# An antibody Fv against a GntR family regulator

Our target is a DNA-binding GntR family transcriptional regulator from Catenuloplanes.

Target sequence: MGTSKKDRVYDAIRAKILSGDLPAGHKLPPIRLLQEEYGVSYGTLNLVINMLKLEKLIVGYQGDAMYVRHKPGEPPED

Starting Fv, numbered sequentially along each chain: VH: QVQLKESGPGLVAPSQSLSITCTVSGFSLTSYSVNWVRQPPEKGLEWLGMIAGDGYTEYNSALKSRLSITKDNSKSQVFLKMNSLQTDDTARYYCAMVQGFNFIAYWGQGTLVTVSA VL: NIMMTQSPSSLAVSAGEKVTMSCKSSQSLLLTKVKKNFLAWYQQKPGQSPKLLIYWASTRESGVPDRFTGSGSGTDFTLTINSVQTEDLAVYYCHQNMNLSTFGGGTKLEIK

The two are predicted to dock like this:
């Protein structure tokens, strides 16, 4: 089974957080802009956000602002 | 303390529209999603739809053409409208708040809506 | 649409007995990248609103007694009550939120 759109978007955003392209302590783009950037549904992106929150890479409220927790160069917790 | 309370018409004639107001307290509608769920008498739970903090909505696909969910963040109110009611729309209607990971954590008491001539 | 099927539809047991009920989904609820299943269990006591018991398939909500255990993965999930108490009289619903939120039909638990 191939990689889903959900999984590809998750990998892409995670990579940006880990590389520092999305800096720690900074705000993620709003969900609507992330939808436009990645061409996925709101529901798909919502799953991605939940996955990143589970890894403690981001923090925030559902449907509102999300902030990067992980500092560049530090590995995420499992 | 998180609270949700539904206020509806009680009795509605067939073919008319249903309007229910969910008044919330203890949280901001800009920060949390609110879901609508109904339960016909002696039957199970049916998800109707949701409105997210940023105003995004999703609806049960079988009911989407008849449903509208809106809100007024400043009044802490969420509104459910359902058109073209039939007798099988008789149910207790709940509004409920999701927490953290989109699991429904807080439920209102529900309001009974009876569709009868 | 993800169909959620619960069994049995009802059962009756004596207090202190172990109860197991099933929930099956028509599609996988597993988020493979994080190894979590997007499934919850709800309890609805007579005349009350539903109450969240378990989320992520196996994590108990705050205040939920240890006798409630969720297990399973993918498409097959189980709620177990290890020693049923009289206050556990309720209908139990499973729920998915992978896509367009759906509930199972419920399992009614009665205490003899």
């Amino acid at each position: 089974m191939g990689t889903s759109k959900k999984d590809r978007v998750y990998d892409a955003i995670r990579a940006k957080i880990l590389s520092g392209d999305l800096p720690a302590g900074h705000k993620l783009p709003p969900i609507r802009l992330l939808q436009e950037e990645y061409g996925v549904s709101y529901g798909t992106l919502n799953l991605v956000i939940n996955m990143l929150k589970l890894e403690k890479l981001i923090v925030g409220y559902q449907g509102d602002a999300m902030y990067v927790r992980h500092k560049p160069g530090e590995p995420p917790e499992d | 303390q998180v609270q949700l309370k539904e206020s509806g018409p009680g009795l509605v004639a067939p073919s008319q529209s249903l309007s229910i107001t969910c008044t919330v307290s203890g949280f901001s509608l800009t920060s949390y999603s609110v879901n609508w769920v109904r339960q016909p008498p002696e039957k199970g739970l049916e998800w109707l739809g949701m409105i997210a903090g940023d105003g995004y909505t999703e609806y049960n696909s079988a009911l989407k053409s008849r449903l509208s969910i809106t809100k007024d963040n400043s009044k802490s109110q969420v509104f459910l409208k359902m058109n073209s009611l039939q007798t099988d729309d008789t149910a207790r209607y709940y509004c409920a708040m999701v927490q953290g990971f989109n699991f429904i954590a807080y439920w209102g008491q529900g309001t009974l809506v009876t569709v009868s001539a | 649409n993800i169909m959620m099927t619960q069994s049995p539809s009802s059962l009756a047991v004596s207090a202190g007995e172990k109860v197991t009920m099933s929930c099956k989904s028509s599609q996988s609820l597993l988020l493979t990248k994080v190894k979590k299943n997007f499934l919850a269990w709800y309890q609805q006591k007579p005349g009350q609103s539903p109450k969240l018991l378990i989320y992520w398939a196996s994590t108990r909500e705050s205040g939920v007694p240890d006798r409630f255990t969720g297990s399973g993965s993918g498409t097959d999930f189980t709620l177990t009550i290890n020693s049923v108490q009289t206050e556990d009289l309720a209908v139990y619903y499973c729920h998915q939120n992978m896509n367009l939120s759906t509930f199972g039909g419920g399992t009614k638990l009665e205490i003899k």

Every structure and effect here is a computational prediction, unconfirmed by experiment.

## CDR-L1 and its heavy-chain partners

Round 1 pairs heavy-chain S31V with light-chain V34L, and the calculation strongly disfavors the result. In the parent, meaning the best design so far, heavy-chain S31 in CDR-H1 rests against target Y61, while light-chain V34 in CDR-L1 lies on target M51 and L54. Both replacements add hydrophobic bulk, and the variant has no reliable placement on the target. Crowding is plausible, but we cannot tell at which site.

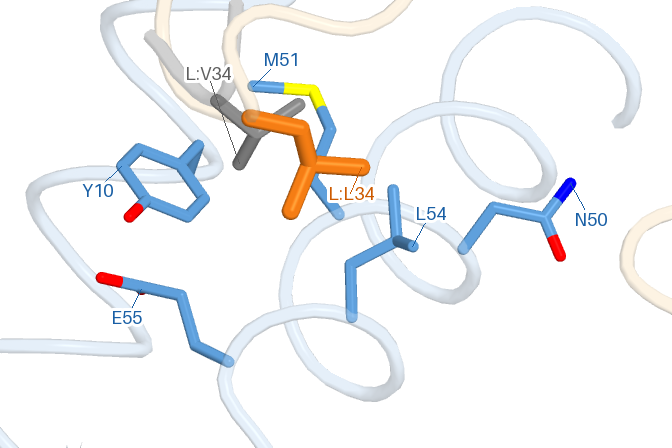
Light-chain V34L overlaid on the parent's pose near target M51 and L54, with the old side chain gray, the new one orange and target residues blue. The close-ups each come from a single predicted structure, whose polar contacts are dashed; the text counts only contacts that most of the models share.

Round 2 brings heavy-chain E58D, heavy-chain G100T and light-chain F38A, which together are predicted to boost binding. Heavy-chain position 58, in CDR-H2, has no lasting contact before or after. In CDR-H3, heavy-chain T100 keeps the backbone hydrogen bond that glycine makes to target K53, and in CDR-L1 the alanine gives up the phenylalanine's contact with target L47.

The gains appear elsewhere. Heavy-chain D54 now packs against target Y42 and hydrogen-bonds to it, and the backbone of heavy-chain F101 bonds to target N50, although heavy-chain N102 leaves target Q62. The loops may be settling into a better fit, but no single edit can take the credit. All three go into the new parent.

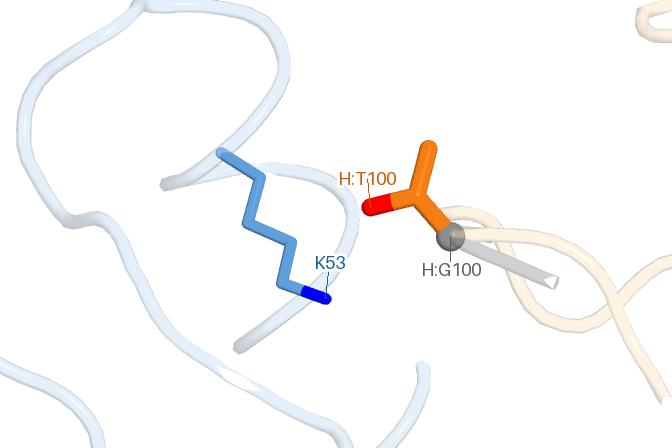
Heavy-chain G100T beside target K53.

In round 3, light-chain A38K is predicted to be severely damaging. The alanine has no stable target contact, and with lysine the modelled complex becomes too uncertain to read. Perhaps a long, charged side chain is hard to accommodate near target L47 and N50 in this particular parent. We keep the alanine.

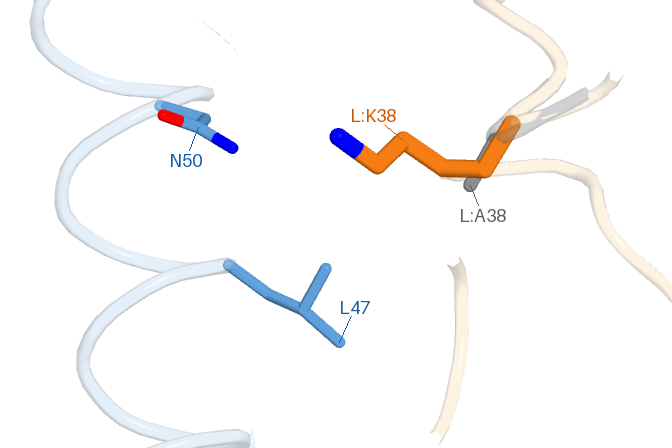
Light-chain A38K with target L47 and N50.

Round 4 tries light-chain L31F, which is predicted to diminish binding sharply. This CDR-L1 leucine sits against target K6 and M51, touching two stretches that are far apart in sequence. Phenylalanine is also hydrophobic, yet it yields no dependable pose. I would infer that shape matters here, and that a broad, rigid ring fits less well than a branched aliphatic side chain.

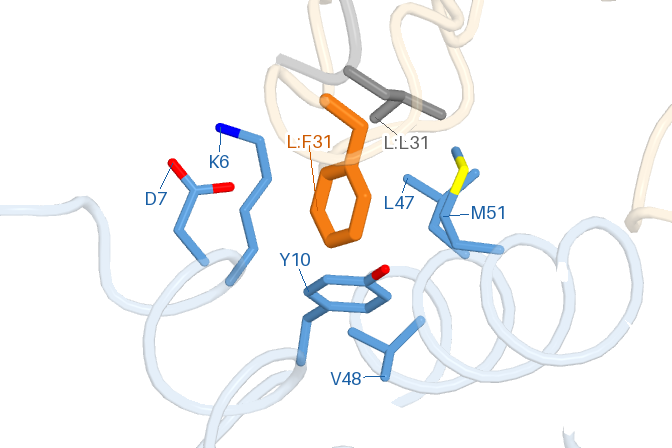
Light-chain L31F among target K6, Y10, L47 and M51.

## The heavy chain beside target Y61 and Q62

Round 5 makes heavy-chain V98T, an edit predicted to be tolerated, with essentially no change. The valine, at the start of CDR-H3, only grazes target Q62, and the threonine has no persistent contact. Exchanging a methyl for a hydroxyl preserves the branched shape, and there seems to be little interaction to lose. The parent stays as it is.

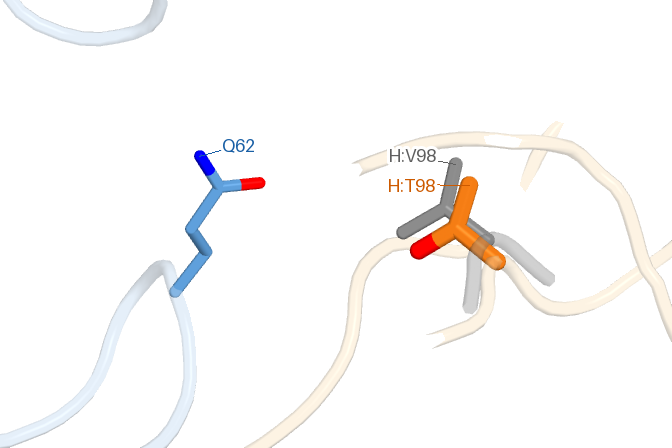
Heavy-chain V98T near target Q62.

Heavy-chain Y32D is the edit in round 6, and the calculation favors it. The CDR-H1 tyrosine packs against target Y61, whereas the shorter aspartate merely brushes target Q62. Across the interface, light-chain L31 picks up a contact with target L47. The aspartate forms no salt bridge, so the benefit may come from removing a bulky ring and letting the Fv sit differently. We carry this edit forward.

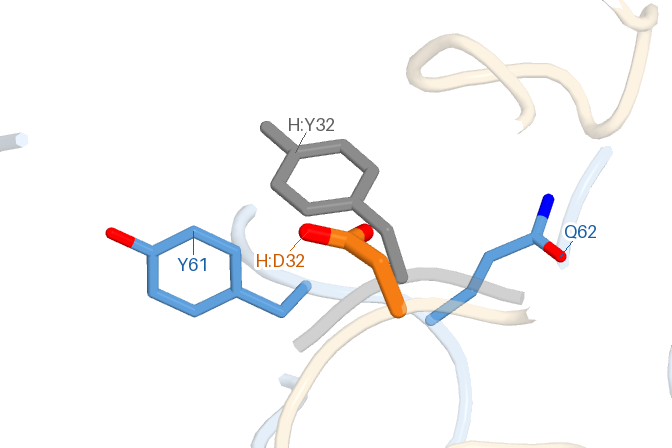
Heavy-chain Y32D alongside target Y61 and Q62.

## The target helix from N46 to L54

Round 7 puts light-chain A38K into this updated parent, where it is predicted to diminish binding. This time we can read the contacts: the lysine lies along target L47 and hydrogen-bonds to target N50, as does heavy-chain N102 in the case of that hydrogen bond. However, target N50 loses its bond to the heavy-chain F101 backbone and its packing with light-chain W56, while light-chain K33 comes away from target M51. In this setting the losses apparently outweigh the gains, and the edit is dropped.

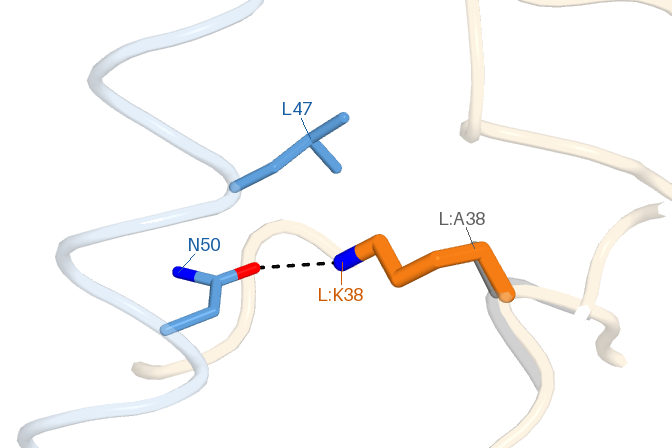
Light-chain A38K next to target L47 and N50.

Round 8 combines heavy-chain F101L and N102H, and the pair is heavily disfavored by the calculation. In the parent's CDR-H3, F101 packs against target K53 and L54 and bonds through its backbone to target N50, which N102 only skims. A phenyl ring can cover both a leucine and the hydrocarbon stem of a lysine. Losing that cover could explain why the variant finds no convincing position, though the histidine may contribute.

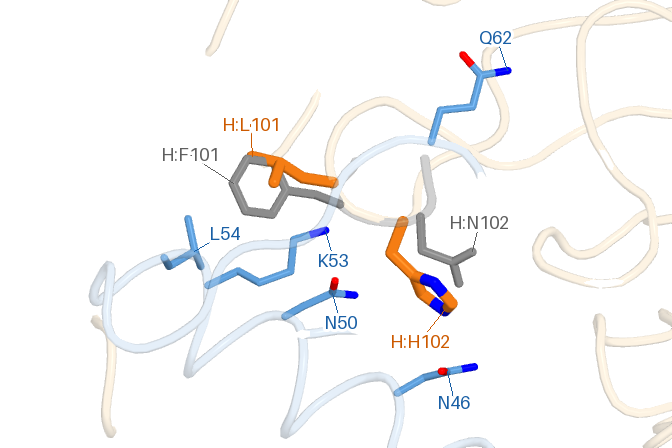
Heavy-chain F101L and N102H with target N46, N50, K53 and L54.

In round 9 we have heavy-chain Y56F, heavy-chain F101W and light-chain L31F, a combination predicted to be very damaging. The first removes a hydroxyl from a CDR-H2 ring that rests on target Y42. The second enlarges the ring on target K53 and L54, and the third replaces the leucine touching target K6, L47 and M51. No trustworthy complex emerges. Since light-chain L31F is already strongly disfavored alone in round 4, we learn little about the other two.

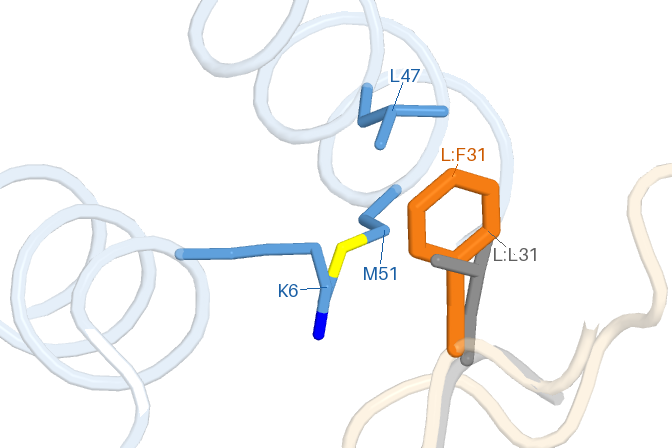
Light-chain L31F superimposed on the parent's pose, with target K6, L47 and M51.

Round 10 introduces heavy-chain T100V, and the calculation disfavors it. In this parent, the threonine hydrogen-bonds to target K53 through both backbone and side chain. Valine has nearly the same shape but no hydroxyl, and it holds no stable contact. Target N50 also loses its bond to heavy-chain F101 and its packing with light-chain W56. The hydroxyl may therefore help position CDR-H3, and threonine stays.

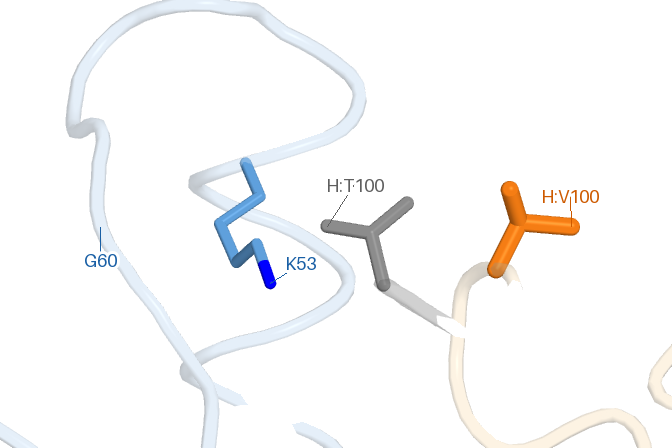
Heavy-chain T100V near target K53 and G60.

With round 11 comes heavy-chain F101A, predicted to diminish binding greatly. Alanine could in principle still offer the backbone hydrogen bond to target N50, but it lacks the ring that covers target K53 and L54, and the Fv can no longer be placed with confidence. As a lone edit, this is our clearest evidence that the phenylalanine side chain anchors the modelled interface.

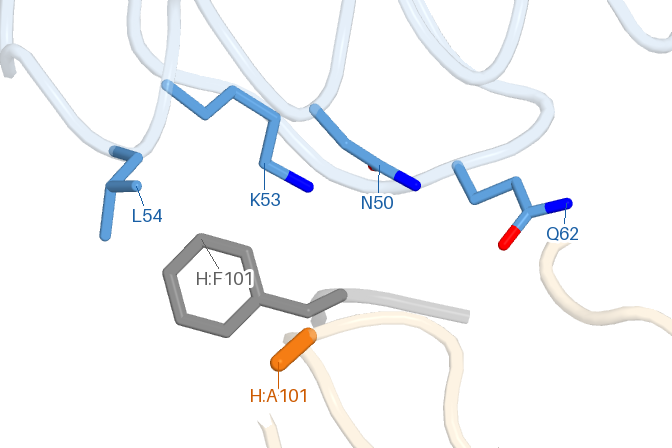
Heavy-chain F101A with target N50, K53, L54 and Q62.

Round 12 joins heavy-chain T100V to heavy-chain F101L, and the result is predicted to be highly damaging. Both parent residues engage target K53, and replacing them leaves no interpretable pose. Compare round 10, where the valine alone costs less and the complex remains readable. The added harm comes with leucine, suggesting that hydrophobicity alone does not replace the ring, at least next to that valine.

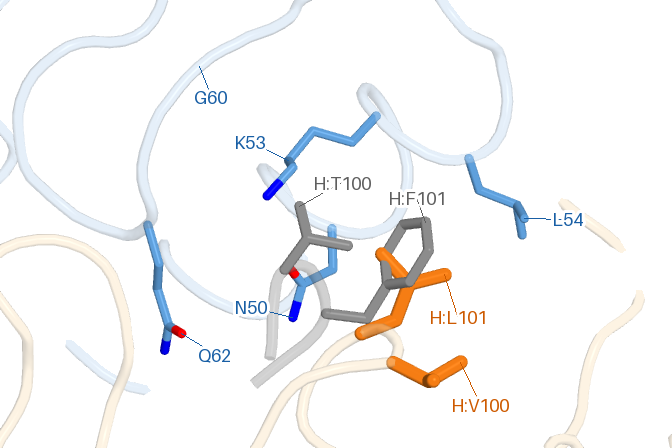
Heavy-chain T100V and F101L beside target N50, K53 and L54.

Round 13 combines heavy-chain V98T with light-chain A38K, and the pair is predicted to be advantageous. The lysine again suits its surroundings, with its hydrocarbon stem on target L47 and a hydrogen bond to target N50. Heavy-chain position 98 has no lasting contact as either residue. Meanwhile, heavy-chain T30 gains packing and a backbone-to-backbone hydrogen bond with target G63, plus a hydrogen bond to target D64. In exchange, heavy-chain A52 leaves target Y42, and heavy-chain T100 loses its bonds to target K53, so those bonds appear dispensable here.

Notice that only heavy-chain V98T separates this variant from the disfavored one in round 7, although that edit is neutral in an earlier parent. The two edits seem to depend on context, perhaps through a shift in how the heavy chain sits, but the contacts do not reveal the mechanism. Both enter the parent.

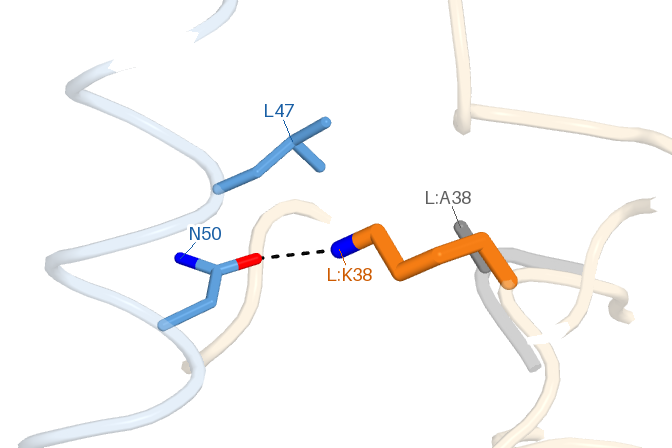
Light-chain A38K alongside target L47 and N50.

## CDR-H3 and the patches at target D11 and Y42

Round 14 makes heavy-chain F101Q and light-chain K33Y, which the calculation disfavors by a wide margin. Glutamine puts a polar amide where the ring lies on target N50, K53 and L54. In CDR-L1, tyrosine replaces a lysine that packs against target D7 and Y10 and forms a salt bridge with target D11. Either loss could matter, and the predicted complex is too uncertain to show what takes their place.

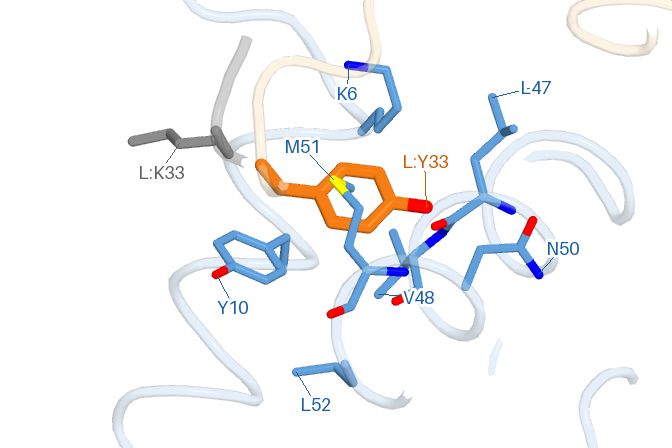
Light-chain K33Y overlaid on the parent's pose near target K6, Y10 and M51.

In round 15, light-chain K33R is predicted to be tolerated, leaving the design about level with its parent. Arginine preserves both the packing on target D7 and Y10 and the salt bridge to target D11. This acidic patch seems to accept either long, positive side chain. With no clear gain, the parent keeps lysine.

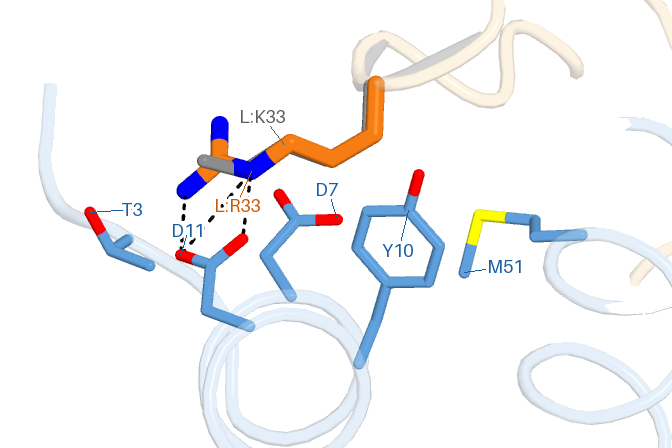
Light-chain K33R with target D7, Y10 and D11.

Round 16 pairs heavy-chain D54Y with heavy-chain F101D and is predicted to diminish binding drastically. In CDR-H2, a bulky ring replaces the aspartate that touches and hydrogen-bonds to target Y42. In CDR-H3, a short, charged side chain replaces the ring against target N50, K53 and L54. The variant has no well-defined placement. Losing the phenylalanine could be enough, so we cannot judge the tyrosine separately.

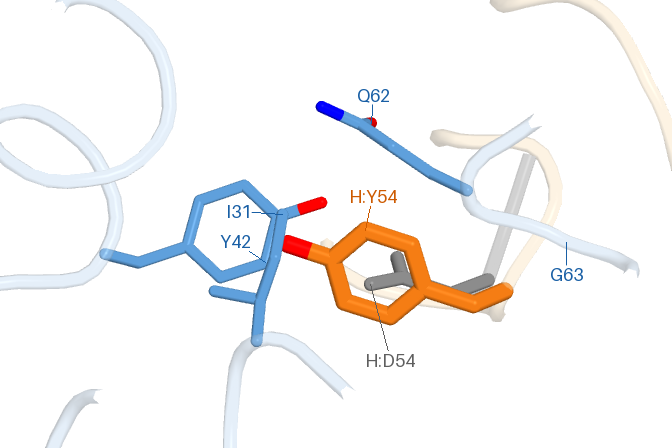
Heavy-chain D54Y laid onto the parent's pose, with target I31, Y42, Q62 and G63.

## The whole interface

The best design is the one from round 13, carrying heavy-chain Y32D, E58D, V98T and G100T, plus light-chain F38K, reached by way of alanine. The calculation strongly favors it over the start and models its interface with confidence.

Final Fv: VH: QVQLKESGPGLVAPSQSLSITCTVSGFSLTSDSVNWVRQPPEKGLEWLGMIAGDGYTDYNSALKSRLSITKDNSKSQVFLKMNSLQTDDTARYYCAMTQTFNFIAYWGQGTLVTVSA VL: NIMMTQSPSSLAVSAGEKVTMSCKSSQSLLLTKVKKNKLAWYQQKPGQSPKLLIYWASTRESGVPDRFTGSGSGTDFTLTINSVQTEDLAVYYCHQNMNLSTFGGGTKLEIK

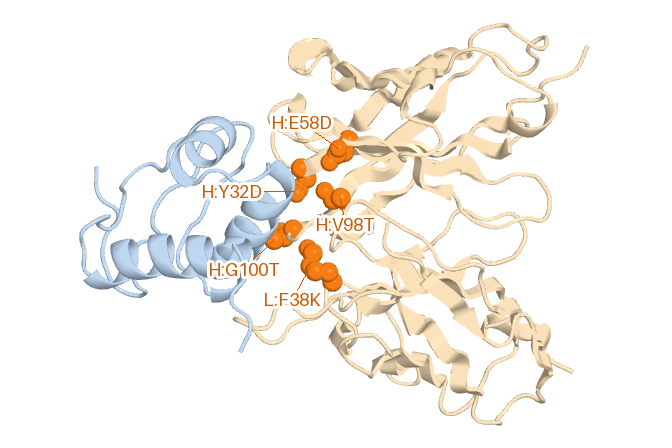
The final complex, with the target pale blue, the binder pale orange and side chains that differ from the start as orange spheres.

So what does this target want? On its helical face, the predictions favor phenylalanine at heavy-chain 101 against target N50, K53 and L54, and leucine at light-chain 31 against target K6, L47 and M51. Light-chain V34, K36, W56 and M98 complete that packing. At light-chain 33, either lysine or arginine suits target D11.

Around this core, the favored design uses small polar residues: heavy-chain T30 at target G63 and D64, heavy-chain N102 at target N46 and N50, and heavy-chain D54 at target Y42, backed by the ring of heavy-chain Y56. The calculation prefers aspartate to tyrosine at heavy-chain 32 and threonine to valine at heavy-chain 100. It favors lysine at light-chain 38 only in the design that also has heavy-chain T98.

Above all, the predictions argue against replacing heavy-chain F101, putting phenylalanine at light-chain 31, or assuming that an edit will behave the same way in a different parent.